Scientist: The target is a DUF4377 domain-containing protein from Bacteroidota: MRKYLFSALLLALVAVVSCNKDKNLVKATVVDTGDLASGGCGYLLKLEGEDKPVRPSNLPTAYMHEGFKVKVKFDRDGGGEVCSIYPKYDFIEIIQLTIIKPDLD

The starting minibinder is: QYFIIYRRIRSRRFRRRIRRALRRIRRLRRRSRSRRRRRFLEYLEEQILRGDITEEEIEEIEYIIDEL

A model of the two together, with the target as the first chain:
């Protein structure tokens, strides 16, 4: 009986976390600046409410299209890179996505 | 030309997985009332139809359409 109590508790915790994640997502737009190998800055996310775009290190291929609207959650402890194509954004912060969903509304 | 592409995938199970995903995307697209939703689904369909989709990429697409 105790073994099933632990499993039930863990399932309940996972369910609660899952329900709350969607409320804290940040809206963004995918920007295609060209491949890094060709001198571009890669795929960037223009986050709603921020002037400088960021580059996700783990953007899934399904979202690699200019103009896609997404909702994201991410960690910001990554570094950044200089990107010469965007002198206005000469330092591009790199982020790690934890959640990404299409924003189809 | 179709046969050549699918021979490179090598797996009957993988080809069946691709066809199921295409049917789901087309169904979702027909029922979509939003231009933004239709364009996104059109893009997903286009990715699959290019014929060089990987197993990892089809898994990503399946994950996305399961939430739609």
């Amino acid at each position: 009986m105790r073994k099933y109590l632990f499993s039930a508790l863990l399932l309940a915790l996972v369910a609660v976390v899952s329900c709350n994640k969607d409320k804290n997502l940040v809206k963004a737009t995918v920007v295609d600046t060209g491949d890094l190998a060709s001198g571009g800055c890669g795929y960037l996310l223009k986050l709603e409410g921020e002037d400088k775009p960021v580059r996700p290190s783990n953007l899934p291929t399904a979202y690699m299209h200019e103009g896609f609207k997404v909702k994201v959650k991410f960690d910001r402890d990554g570094g950044g890179e200089v990107c010469s194509i965007y002198p206005k954004y000469d330092f591009i912060e790199i982020i790690q996505l934890t959640i990404i969903k299409p924003d189809l509304d | 030309q179709y046969f050549i592409i699918y021979r490179r995938i090598r797996s009957r199970r993988f080809r069946r997985r691709i066809r199921r995903a295409l049917r789901r995307i087309r169904r979702l697209r027909r029922r979509s009332r939003s231009r933004r939703r239709r364009r996104f689904l059109e893009y997903l369909e286009e990715q699959i139809l290019r014929g060089d989709i990987t197993e990892e990429e089809i898994e990503e697409i399946e994950y996305i359409i399961d939430e739609l």

Colleague: All structures and binding effects here are computed, not observed.

Scientist: The binder's Tyr43 rests against target Ala62, His65 and Phe68 and hydrogen-bonds to Met64's backbone, while its Glu67 grazes target Lys101. With glutamate in place of Tyr43 and tyrosine in place of Glu67, is predicted binding tighter?

Colleague: No, it is predicted to be far weaker. No reliable complex emerges. Trading a packed ring for a charge may be responsible, though either replacement could contribute.

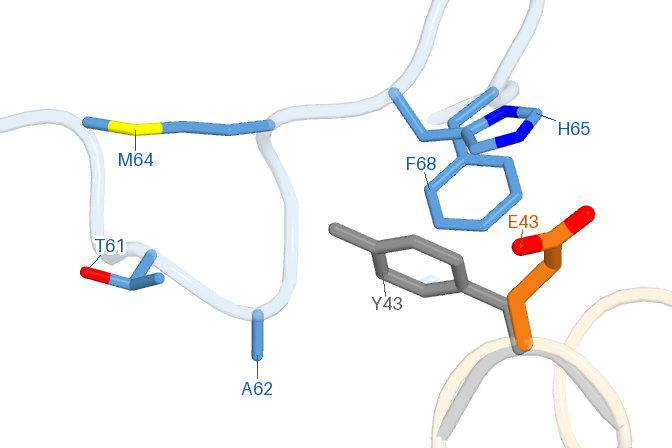
Glutamate replacing Tyr43, overlaid on the parent's pose, with the old side chain gray, the new orange, and target Thr61, Ala62, Met64, His65 and Phe68 blue. The close-ups each come from a single predicted structure, whose polar contacts are dashed; the text follows the consensus of the predictions, so the two can differ.

Scientist: The binder's Ser34 brushes target Leu104; its Arg36 contacts target Lys69, Leu104 and Asp103's backbone; its Phe40 nestles among target Tyr63, Phe68, Pro102 and Leu104. Say whether tyrosines in place of Ser34 and Phe40, with alanine in place of Arg36, hurt or help.

Colleague: They hurt predicted binding badly, leaving the binder's placement uncertain. Alanine lacks arginine's reach, and a hydroxyl may suit Phe40's hydrophobic surroundings poorly.

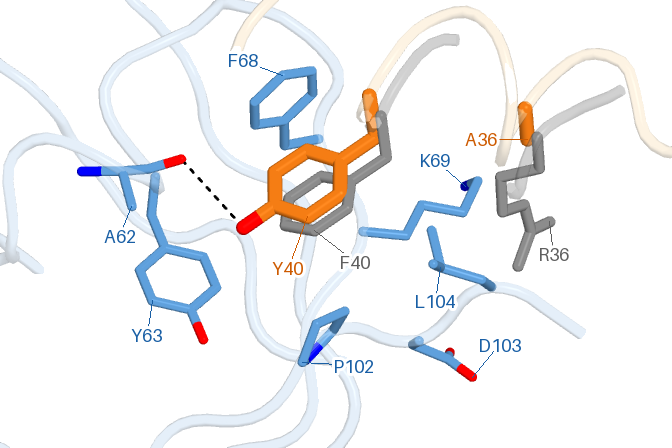
Tyrosine replacing Phe40 and alanine replacing Arg36, near target Tyr63, Phe68, Asp103 and Leu104.

Scientist: Is aspartate in place of that same Phe40 harmful or helpful, alongside proline in place of Glu67 and phenylalanine in place of Leu68, which contacts target Leu104?

Colleague: Very harmful, the predictions suggest, with no dependable docking. Aspartate would put charge in a hydrophobic patch, and proline could disrupt the binder's third helix.

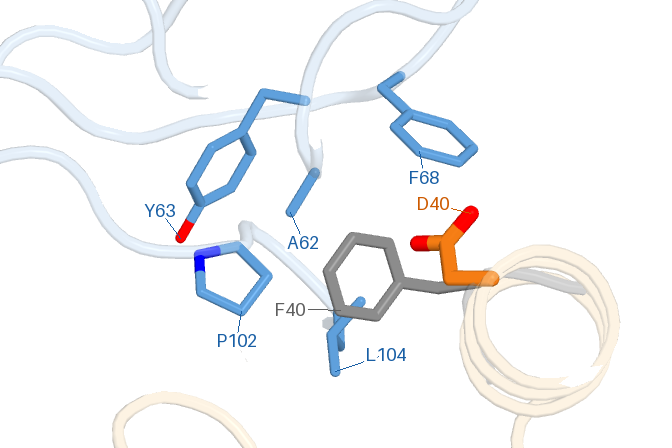
Aspartate replacing Phe40, overlaid on the parent's pose, near target Tyr63, Phe68, Pro102 and Leu104.

Scientist: What is the expected outcome of phenylalanine in place of Tyr43, removing the hydroxyl that bonds to target Met64?

Colleague: Probably improved binding, so this variant becomes the parent. The ring lies against target Ala62, Met64, His65 and Phe68, suggesting that packing matters more than that particular hydrogen bond.

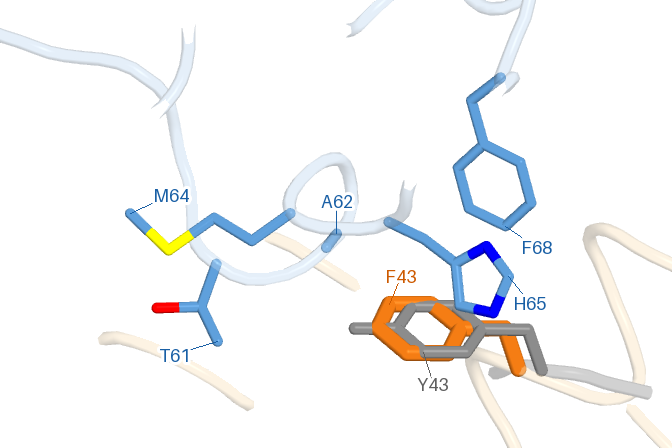
Phenylalanine replacing Tyr43, near target Ala62, Met64, His65 and Phe68.

Scientist: Take threonine in place of Ser34, near target Leu104, and alanine in place of Ile64, which leans on target Tyr63. Is this variant predicted to be better?

Colleague: No, predicted worse. Binder Thr34 still grazes Leu104, but Ala64 only skims target Ala62, Tyr63 and Pro102. The binder's Glu57 also loses a hydrogen bond to target Thr61. These losses apparently outweigh new links from binder Glu60 to Thr61's backbone and binder Glu67 to target Lys101.

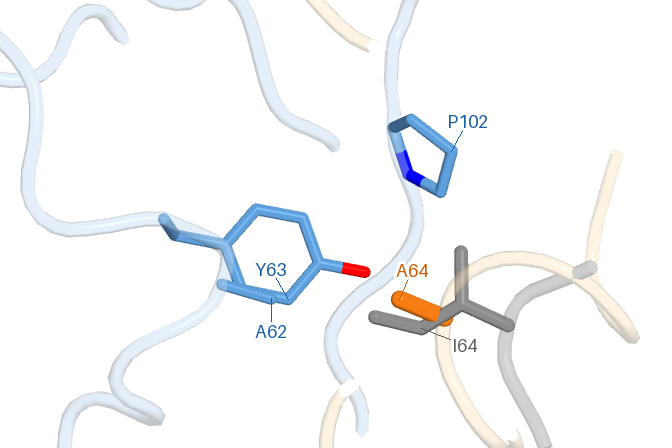
Alanine replacing Ile64, near target Ala62, Tyr63 and Pro102.

Scientist: The parent's Arg36 forms a salt bridge with target Asp103 and bonds to the Asp103 and Asp105 backbones; its Leu68 now just brushes target Pro102 and Leu104. Does lysine in place of Arg36, with glutamine in place of Leu68, tighten predicted binding?

Colleague: No, modelled binding is far weaker, without a trustworthy arrangement. Lysine keeps the charge but may not reproduce arginine's branched hydrogen bonding. Glutamine could also contribute.

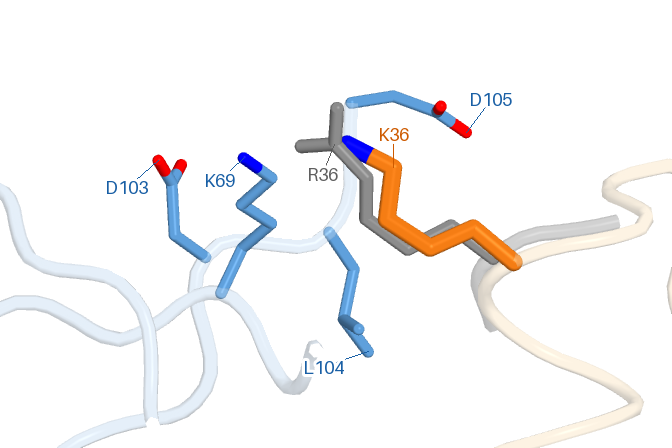
Lysine replacing Arg36, near target Lys69, Asp103, Leu104 and Asp105.

Scientist: Say whether glycine in place of that lightly touching Leu68 hurts or helps on its own.

Colleague: It greatly hurts predicted binding, and no convincing complex forms. Such faint contacts don't explain this; perhaps glycine frays the end of the adjoining helix.

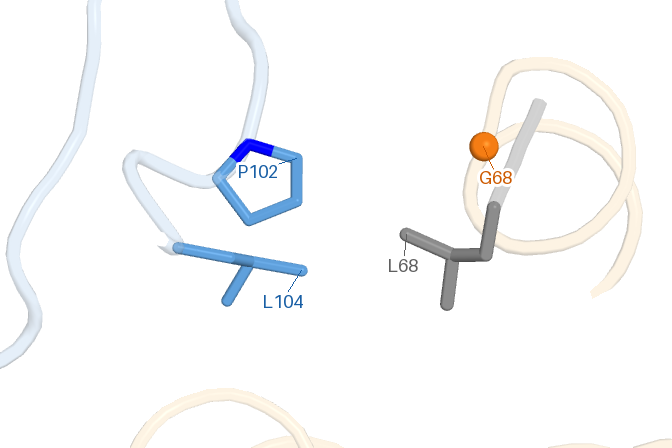
Glycine replacing Leu68, near target Pro102 and Leu104.

Scientist: Binder Arg37 lies against target Leu104, and binder Glu67 grazes target Lys101. Is leucine in place of Arg37, with aspartate in place of Glu67, harmful or helpful?

Colleague: Very harmful, by prediction. Leu37 still meets Leu104, Asp67 forms a salt bridge with Lys101, and binder Gln47 bonds to target Thr61's backbone. However, binder Arg36 loses its bond to target Asp105, and binder Phe40 loses Leu104, which may loosen the hold on the target's tail.

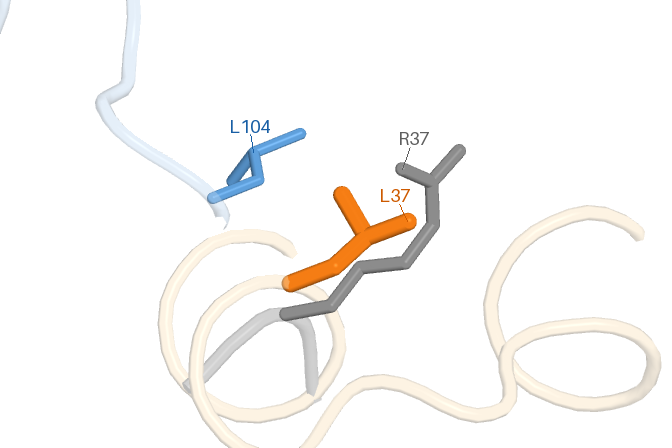
Leucine replacing Arg37, beside target Leu104.

Scientist: What outcome is expected from asparagine in place of Arg36, which holds that tail, and leucine in place of Phe43, which contacts target Ala62, Met64, His65 and Phe68?

Colleague: Probably much diminished binding, with no reliable fit. Asparagine may be too short, and leucine lacks a flat ring, but their effects can't be separated.

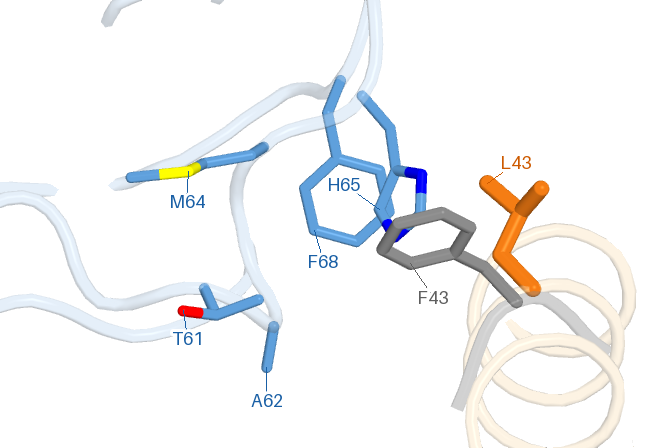
Leucine replacing Phe43, near target Ala62, Met64, His65 and Phe68.

Scientist: Consider lysine in place of Arg36, at the target's tail, and tyrosine in place of Phe40, in the hydrophobic patch. Is it true that predicted binding is poorer than the parent's?

Colleague: Yes, far poorer in the prediction. Lys36 keeps target Leu104 and Asp103's backbone but loses the salt bridge, Lys69 and Asp105. Tyr40 bonds to target Ala62's backbone but leaves Tyr63. Even conservative replacements seem to disturb the fit here.

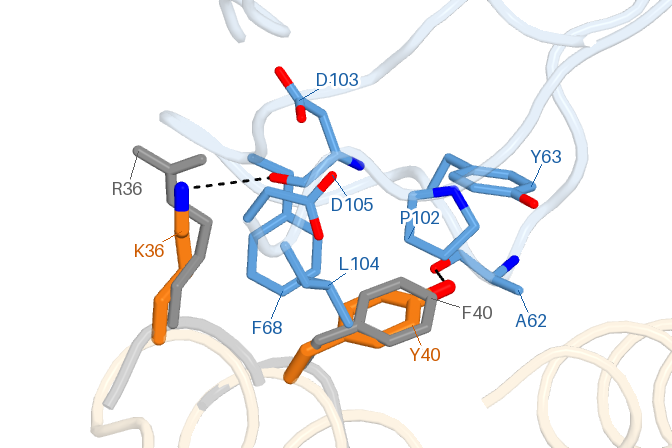
Tyrosine replacing Phe40 and lysine replacing Arg36, near target Ala62, Tyr63, Asp103 and Leu104.

Scientist: Binder Glu57 hydrogen-bonds to target Thr61, and binder Ile64 touches target Tyr63. With threonine in place of Glu57, phenylalanine in place of Ile64 and again lysine in place of Arg36, is modelled binding tighter?

Colleague: No, it is computed to be far weaker, and the placement is unresolved. Losing arginine is a recurring suspect, though threonine's shorter reach or phenylalanine's bulk could matter.

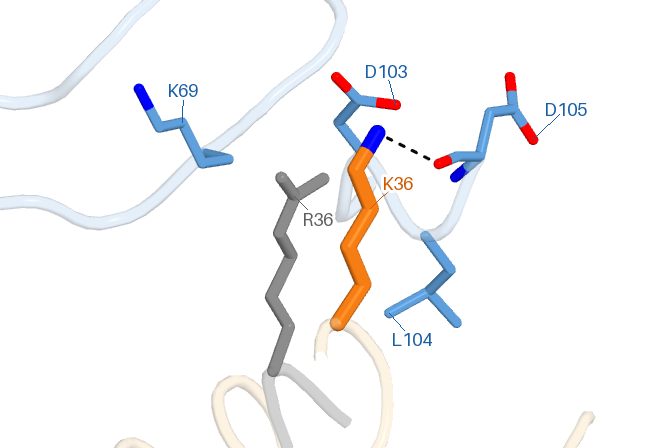
Lysine replacing Arg36, beside target Lys69, Asp103, Leu104 and Asp105.

Scientist: Say whether it hurts or helps to put serine in place of Gln1, which has no lasting target contact, and histidine in place of Phe43, against target Ala62, Met64, His65 and Phe68.

Colleague: It helps predicted binding, and both replacements pass into the new parent. His43 keeps Ala62, His65 and Phe68 and hydrogen-bonds to the target's Thr61 and Ala62 backbones. Binder Gln47 also bonds to Thr61. Ser1 makes no steady contact, so a ring combining packing with hydrogen bonding is the likelier, though unisolated, explanation.

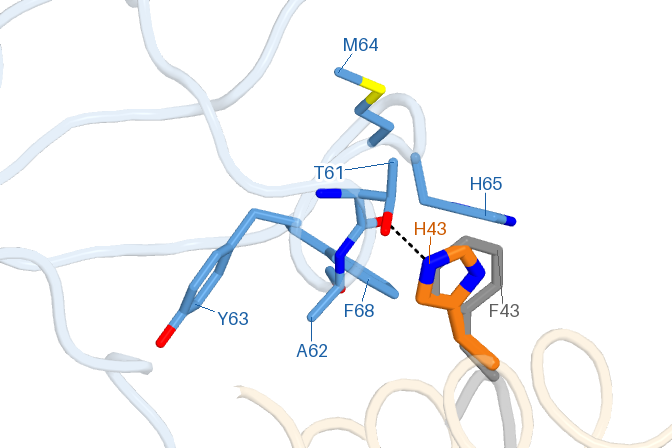
Histidine replacing Phe43, near target Thr61, Ala62, His65 and Phe68.

Scientist: Is tryptophan in place of Arg37, which rests on target Leu104, harmful or helpful?

Colleague: Harmful, going by the prediction. Tryptophan still contacts Leu104, and binder Arg39 gains a bond to target Glu66's backbone, so the contacts don't explain the decline.

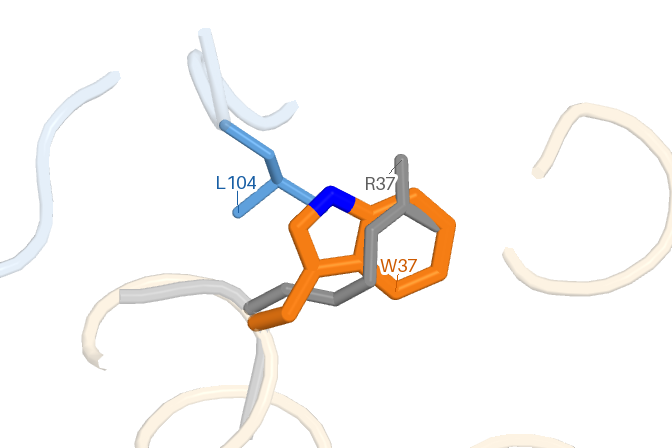
Tryptophan replacing Arg37, beside target Leu104.

Scientist: Binder Ile4 and Arg29 lack steady target contacts, while binder Glu60 lies on target Pro60. Is a variant with histidine in place of Ile4, leucine in place of Arg29 and valine in place of Glu60 predicted to be better?

Colleague: Yes, predicted better, and it becomes the parent. Val60 stays on Pro60, while binder Arg39 and Gln47 gain bonds to the backbones of target Glu66 and Ala62, respectively. Valine plausibly suits proline's nonpolar ring better than glutamate, but the first-helix replacements may contribute.

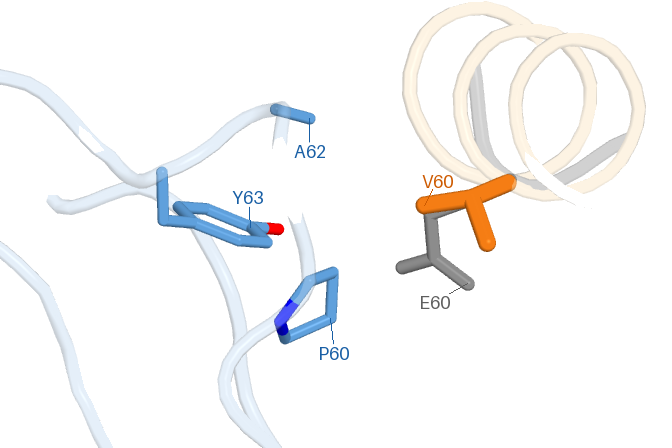
Valine replacing binder Glu60, near target Pro60, Ala62 and Tyr63.

Scientist: Now put glutamate in place of that Arg39, and leucines in place of Val60, on target Pro60, and Ile64, on target Tyr63 and Pro102. Is it true that this lowers expected binding?

Colleague: Yes, predicted binding falls sharply. Glu39 cannot donate the bond to target Glu66 and only skims target Phe68. Leu60 keeps Pro60, while Leu64 keeps Tyr63 but loses Pro102. Either loss could matter.

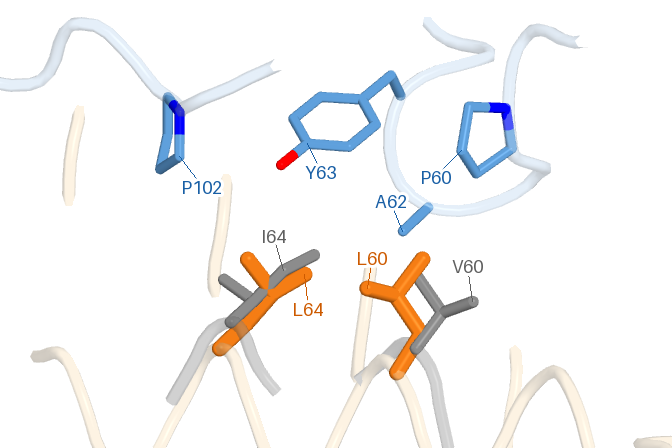
Leucines replacing Val60 and Ile64, near target Pro60, Ala62, Tyr63 and Pro102.

Scientist: Binder Arg36 contacts target Lys69, Asp103 and Leu104; binder Leu44 meets target Ala62; binder Ile64 spans target Tyr63 and Pro102. What is expected from phenylalanine in place of Arg36, arginine in place of Leu44 and glutamate in place of Ile64?

Colleague: Probably greatly diminished binding, with no credible complex. Removing Arg36's hydrogen bonding while putting charges at nonpolar contacts offers a plausible reason.

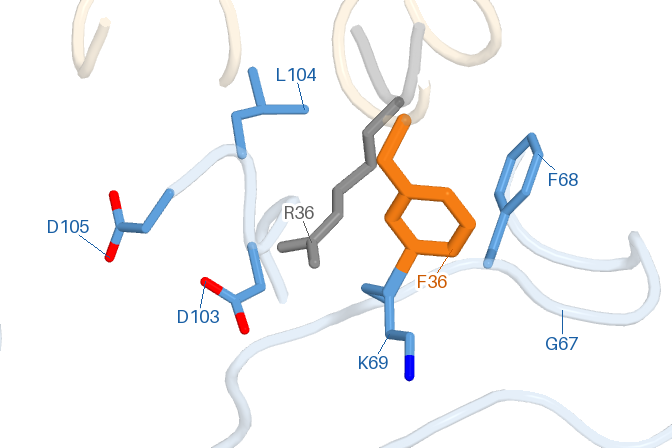
Phenylalanine replacing Arg36, near target Lys69, Asp103, Leu104 and Asp105.

Scientist: Which design comes out best overall?

Colleague: The one carrying Ser1, His4, Leu29, His43 and Val60. Its interface is confidently modelled, and it is predicted to bind far better than the starting design: SYFHIYRRIRSRRFRRRIRRALRRIRRLLRRSRSRRRRRFLEHLEEQILRGDITEEEIEVIEYIIDEL

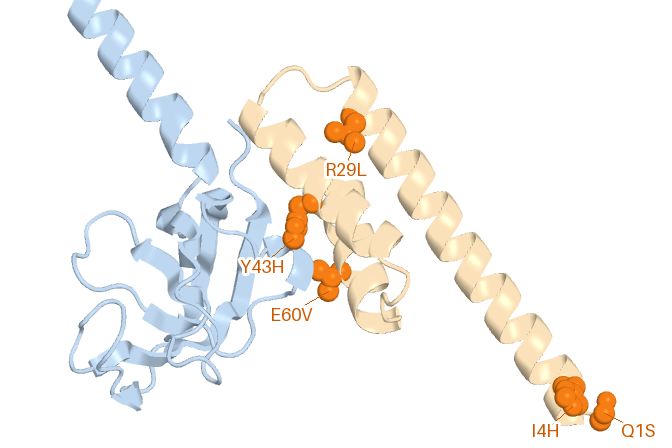
The final complex, with the target pale blue, the binder pale orange and side chains differing from the start as orange spheres.

Scientist: What does this target want from a binder?

Colleague: On the binder's second helix, the predictions favor Arg36 and Arg37 against the target's tail around Leu104, and Phe40 in the hydrophobic patch of Tyr63, Phe68, Pro102 and Leu104. Position 43 suits a flat ring, particularly histidine reaching the target's backbone. Binder Arg39 and Gln47 add hydrogen bonds, and Leu44 covers target Ala62. Along the third helix and just beyond, they favor Glu57 at target Thr61, compact Val60 at Pro60, hydrophobic Ile64 at Tyr63 and Pro102, and a retained Leu68.

They disfavor tryptophan at binder position 37 and glycine at 68. Less certainly, since those replacements come in combinations, they argue against changing Arg36 or Phe40, shrinking or reshaping Ile64, reversing Arg39's charge, or putting charges at positions 40, 43, 44 and 64.